Nanobody changes against a Burkholderiaceae DUF3846 domain

The nanobody covered a mixed surface on its target, a DUF3846 domain-containing protein from Burkholderiaceae. The site combined a proline-glutamine-isoleucine loop, nearby aromatic side chains and the C-terminal tail. All structures and binding outcomes described here came from computation, and none was measured.

Target sequence: MINAYLIDPFTKTVSKVTRSSDGVGLQALREVYAFVGVDCIDAAHLPNGDAIYVDDIGLDRKQQAYFFVDGYPQILAGRALWVGATREGDDTTPKTPFHIAMQSIGWASCD

Starting nanobody sequence: EVQLVESGGGVVQPGGSLRLSCVASRILSRSSSVAWYRQTPGNQRDWLATITYRGKRFYADSVKGRFTVSRDNAKNTVYLQMNSLRPEDTALYYCRDSSSTYWGQGTLVTVSS

Numbering runs sequentially along each chain and follows no antibody scheme. In the starting model, binder Trp47 lay against target Phe68, Ile75 and Ala108, and binder Phe58 against target Tyr66, Ile75 and Cys110. Binder Arg57 and Tyr59 formed backbone hydrogen bonds with the target's tail, and binder Asp61 made a salt bridge with target Lys12. Every change was made in the binder, and each variant was compared with its parent, the best design up to that point.

With p.Ser98Thr in CDR3, predicted affinity was about the same. Serine and threonine both rested against target Pro73, so the added methyl group brought no new partner. The starting design remained the parent.

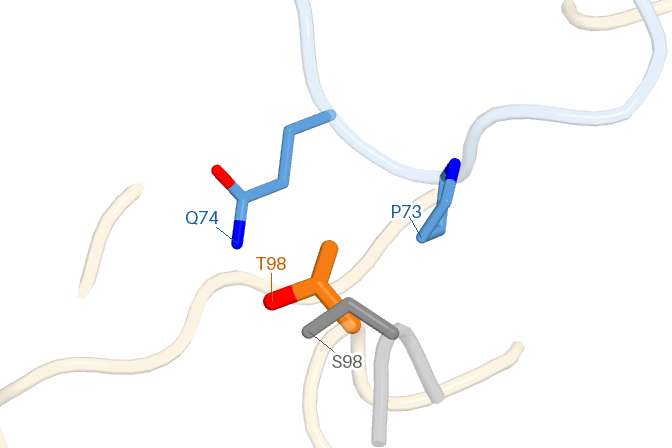
The p.Ser98Thr site beside target Pro73 and Gln74, with the old side chain gray, the new one orange and target residues blue. In every panel, a dashed line is a polar contact in that particular model; some don't hold up in repeat predictions, and the text doesn't count them.

The CDR2 change p.Phe58Met gave lower predicted affinity. Phenylalanine had bridged target Tyr66, Ile75 and Cys110, whereas the methionine variant could not be placed reliably on the target. Methionine is also hydrophobic, but its flexible chain was probably a poor substitute for a broad, rigid ring.

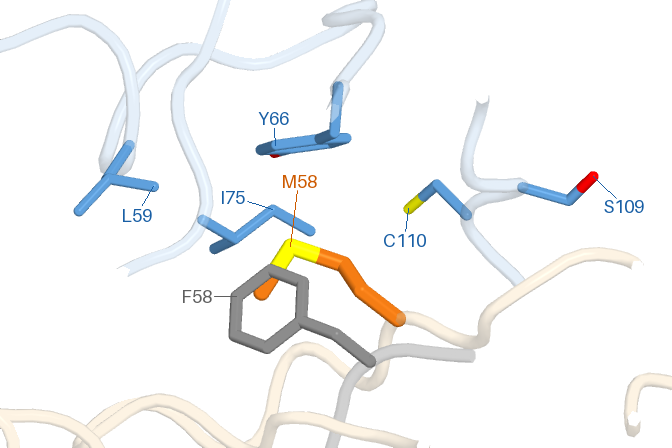
The p.Phe58Met site with target Tyr66, Ile75 and Cys110.

For p.Arg57Asn+p.Arg96Ser, predicted affinity was lower. Binder Arg57 in CDR2 had made a backbone hydrogen bond with target Asp111, while Arg96 in CDR3 had only grazed target Pro73. The variant's binding arrangement was uncertain, and the loss could not be assigned to either change.

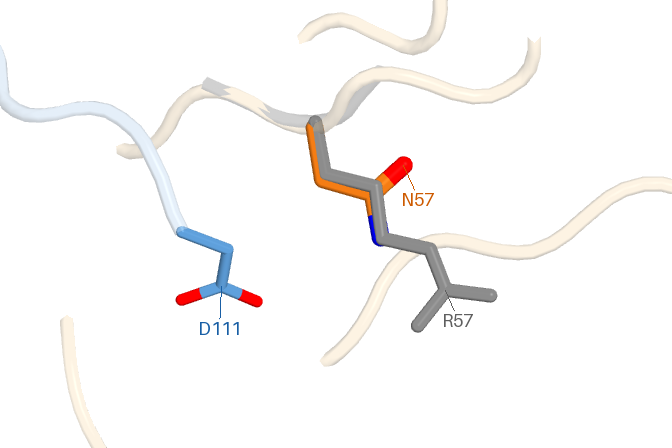
The p.Arg57Asn change near target Asp111, with the variant laid onto the parent's pose.

In CDR1, p.Ser31Asn left predicted affinity essentially unchanged. Serine had only brushed target Gln74, and asparagine made no consistent contact. Exchanging these neutral polar residues at the rim seemed to matter little, and the change was not kept.

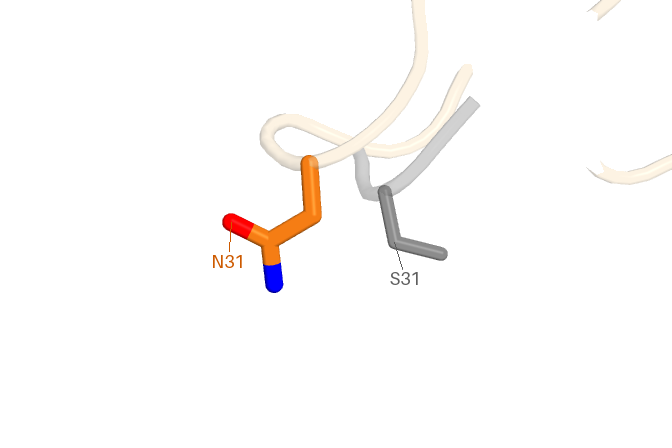
The p.Ser31Asn site, with no target residue close enough to be drawn.

Predicted affinity was lower with p.Arg57Tyr. The parent's backbone bond to target Asp111 gave way to a complex with no dependable pose. Tyrosine can make the same backbone bond in principle, so the side chain may have affected it indirectly, through the local shape of the chain.

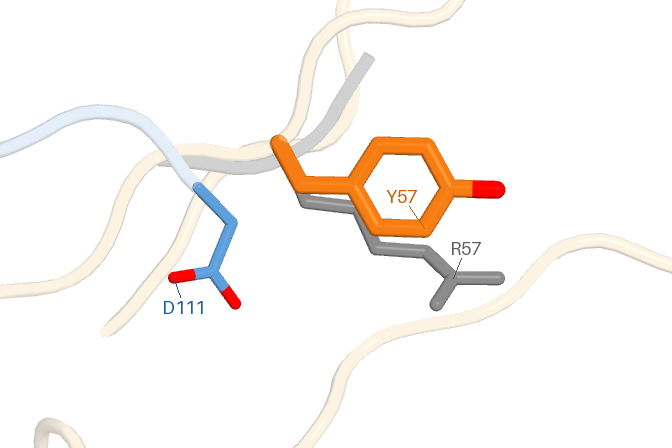
The p.Arg57Tyr site with target Asp111.

The p.Arg57His variant had lower predicted affinity too. Its placement was uncertain, so the bond to target Asp111 could not be confirmed. A smaller, more polar ring did not rescue the position, and the starting design was still the parent.

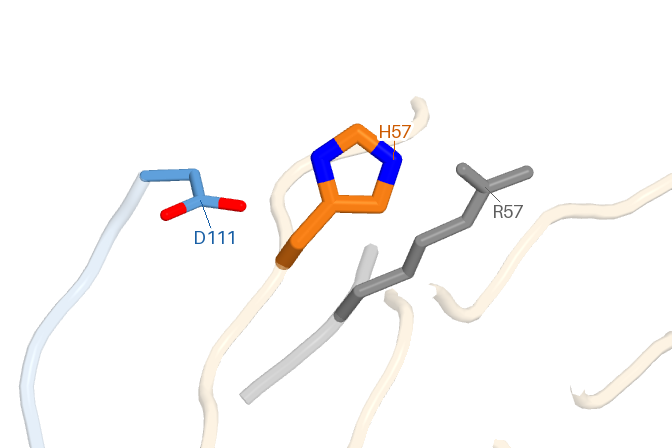
The p.Arg57His site with target Asp111.

With p.Ser31Asp+p.Ser33Gln, both in CDR1, predicted affinity was higher. Binder Ser33 had been at the edge of contact with target Pro73 and Gln74. The longer glutamine lay along Gln74 and hydrogen-bonded to the backbone of target Ile75, a role well suited to its amide. Binder Ser98 also gained contact with Gln74, while Asp31, like the serine before it, only skimmed that residue. The visible gains centered on Gln33, but the pairing left the credit undivided. Both changes passed into the new parent.

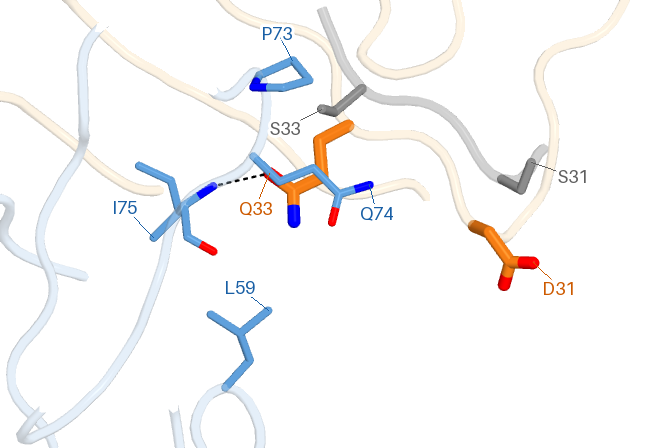
The p.Ser31Asp and p.Ser33Gln sites with target Pro73, Gln74 and Ile75.

Introducing p.Ser98Arg led to lower predicted affinity. In this parent, serine touched target Pro73 and Gln74 and hydrogen-bonded to the latter. Arginine kept both interactions with Gln74 but lost Pro73. Since threonine had been tolerated earlier, a short side chain probably fitted against the proline better than a long, charged one.

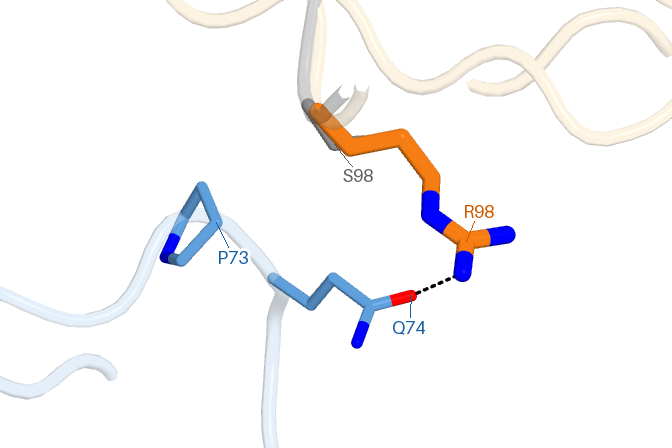
The p.Ser98Arg site with target Pro73 and Gln74.

For p.Phe58Asn, predicted affinity was far lower. The ring that spanned target Tyr66, Ile75 and Cys110 was replaced by a small polar amide, and no credible pose emerged. Together with the methionine result, this suggested that the patch needed both hydrophobic character and the breadth of a ring.

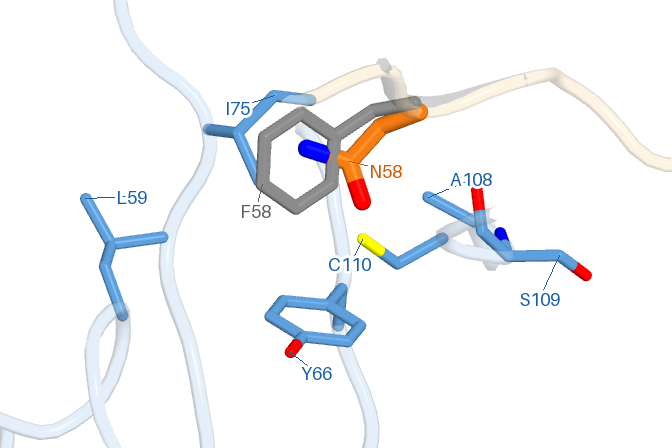
The p.Phe58Asn change near target Tyr66, Ile75 and Cys110, with the variant laid onto the parent's pose.

The pair p.Asp31Ile+p.Thr50Val gave much lower predicted affinity. Binder Asp31 had been marginally in contact with target Gln74, and Thr50 in CDR2 had rested against target Ile75. The variant could not be positioned with confidence. Both changes replaced a polar group with a nonpolar one, but neither the contacts nor the pairing revealed which did the harm.

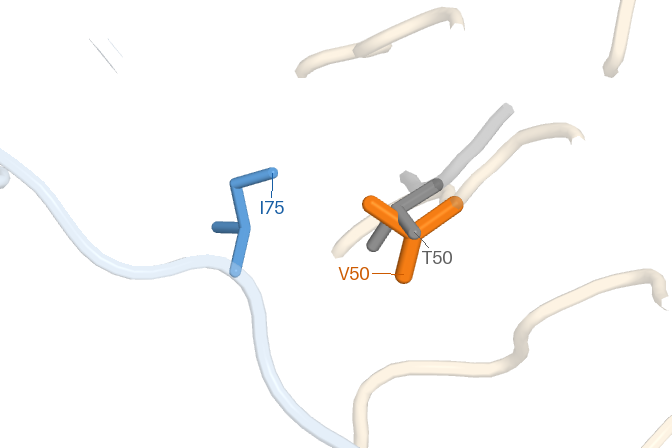
The p.Thr50Val site with target Ile75.

Predicted affinity was far lower for p.Gln33Ser+p.Lys56Ile. Returning to serine removed the side chain that reached target Gln74 and the Ile75 backbone. In CDR2, binder Lys56 had touched target Cys110 and hydrogen-bonded to the backbone of target Leu59, a bond that an isoleucine side chain cannot make. The resulting pose was unreliable, and either loss or both could have been responsible.

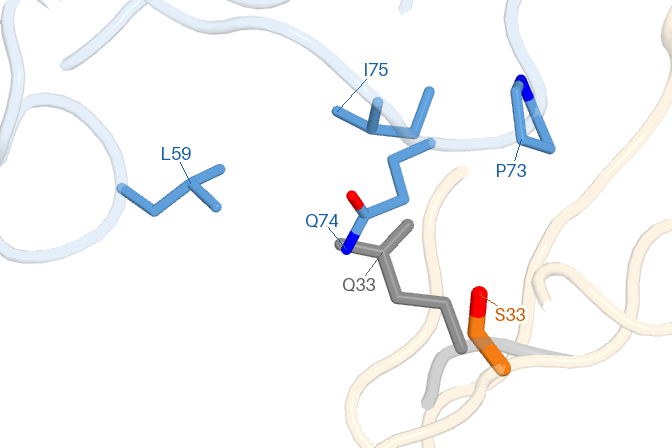
The p.Gln33Ser site with target Leu59, Pro73, Gln74 and Ile75.

On its own, p.Asp31Thr resulted in lower predicted affinity. Aspartate and threonine each made only glancing contact with target Gln74, so the contacts did not explain the difference.

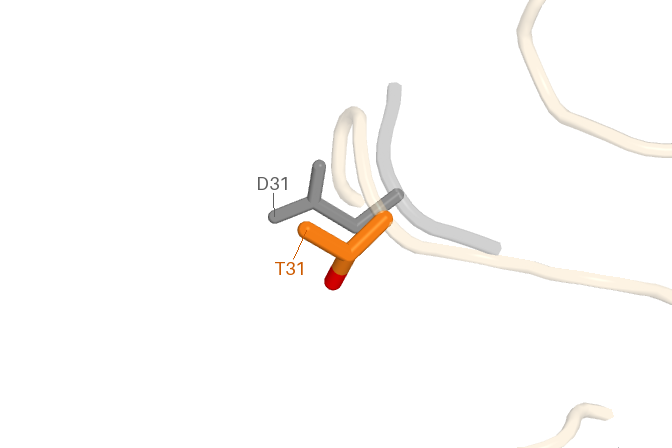
The p.Asp31Thr site, with no target residue near enough to be shown.

With p.Asp31Asn, predicted affinity was again lower, although the faint contact with target Gln74 persisted. Asparagine has nearly the shape of aspartate without its charge. Given that threonine also fell short and asparagine had earlier matched serine, the negative charge probably helped, perhaps through longer-range electrostatics or the conformation of CDR1. The parent kept Asp31.

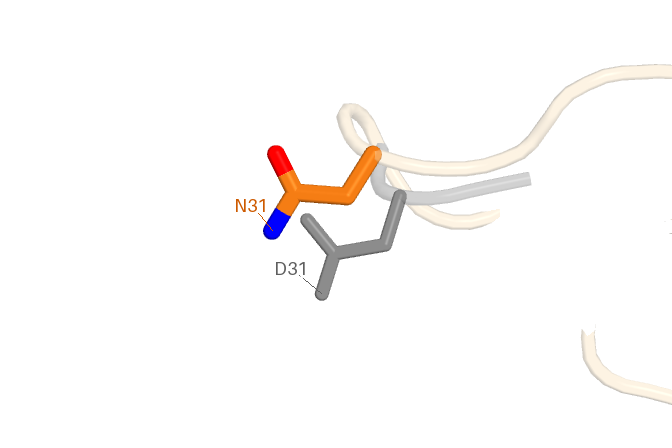
The p.Asp31Asn site, with no target residue within drawing distance.

The p.Arg57Gly variant had higher predicted affinity. Glycine preserved the backbone hydrogen bond with target Asp111, and binder Tyr59 gained a hydrogen bond to that same residue, while binder Lys56 lost its bond to the Leu59 backbone. Arginine's charge was therefore dispensable here. Glycine's flexibility may have let CDR2 settle against the tail in a way that the asparagine, tyrosine and histidine variants of the earlier parent could not. This design became the parent.

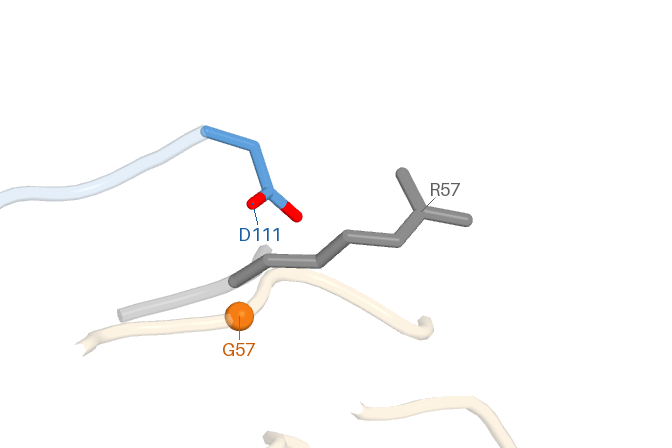
The p.Arg57Gly site with target Asp111.

Predicted affinity was higher with p.Thr50Ile. In the Gly57 parent, threonine no longer made consistent contact with the target, whereas isoleucine reached both target Gln74 and Ile75. Its longer hydrophobic side chain probably filled a gap beside that loop. The earlier valine variant had a shorter side chain and also lacked Asp31, so its poor result did not rule out a nonpolar residue here. Ile50 was carried forward.

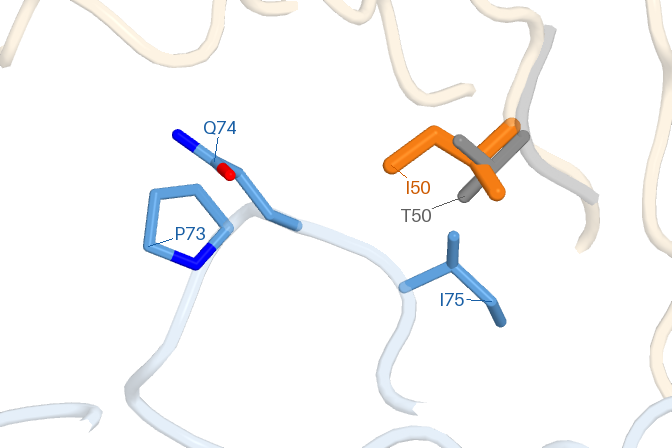
The p.Thr50Ile site with target Pro73, Gln74 and Ile75.

Combining p.Phe58Ser+p.Ser98Ala gave far lower predicted affinity. Binder Phe58 had covered target Tyr66, Ile75 and Cys110, and binder Ser98 had met target Pro73 and Gln74. No trustworthy pose remained. Losing the ring was the likelier cause, in view of the single changes at position 58, but the alanine's effect was not isolated.

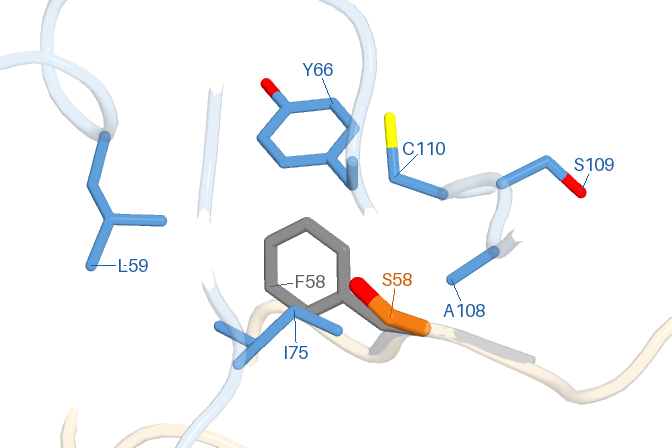
The p.Phe58Ser change near target Tyr66, Ile75 and Cys110, with the variant laid onto the parent's pose.

The best design overall carried p.Ser31Asp+p.Ser33Gln+p.Thr50Ile+p.Arg57Gly. Its predicted affinity was far higher than that of the starting nanobody, though confidence in the modelled interface was only moderate.

Final nanobody sequence: EVQLVESGGGVVQPGGSLRLSCVASRILSRDSQVAWYRQTPGNQRDWLAIITYRGKGFYADSVKGRFTVSRDNAKNTVYLQMNSLRPEDTALYYCRDSSSTYWGQGTLVTVSS

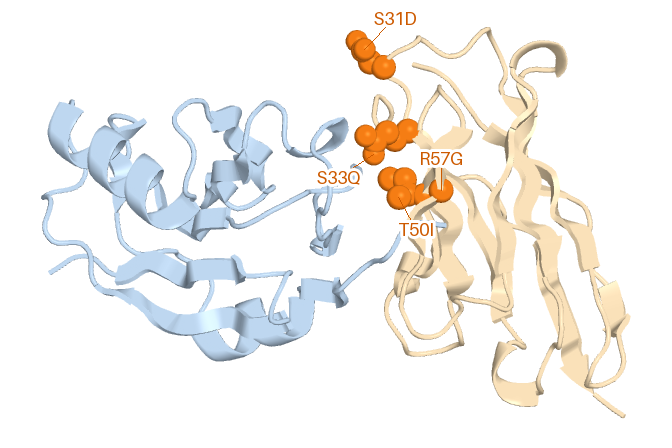
The whole final complex, with the target pale blue, the binder pale orange and the side chains that differ from the start as orange spheres.

Taken together, the predictions favored a hydrophobic center around target Ile75, supplied by an aromatic ring at binder position 58, isoleucine at 50 and Trp47. Along the target's Pro73 to Ile75 loop, they favored a small hydroxyl-bearing residue at binder position 98 and the combination of a hydrogen-bonding glutamine at 33 with an acidic residue at 31. At the target's tail, they favored glycine at binder position 57, with Tyr59 bonding to target Ser109 and Asp111. Binder Asp61 and Lys64 added polar contacts with target Lys12 and Ser109, respectively, although these two, like Trp47 and Tyr59, were never varied. The predictions argued against giving up the ring at 58, placing tyrosine or histidine at 57, putting arginine at 98 or removing the negative charge at 31.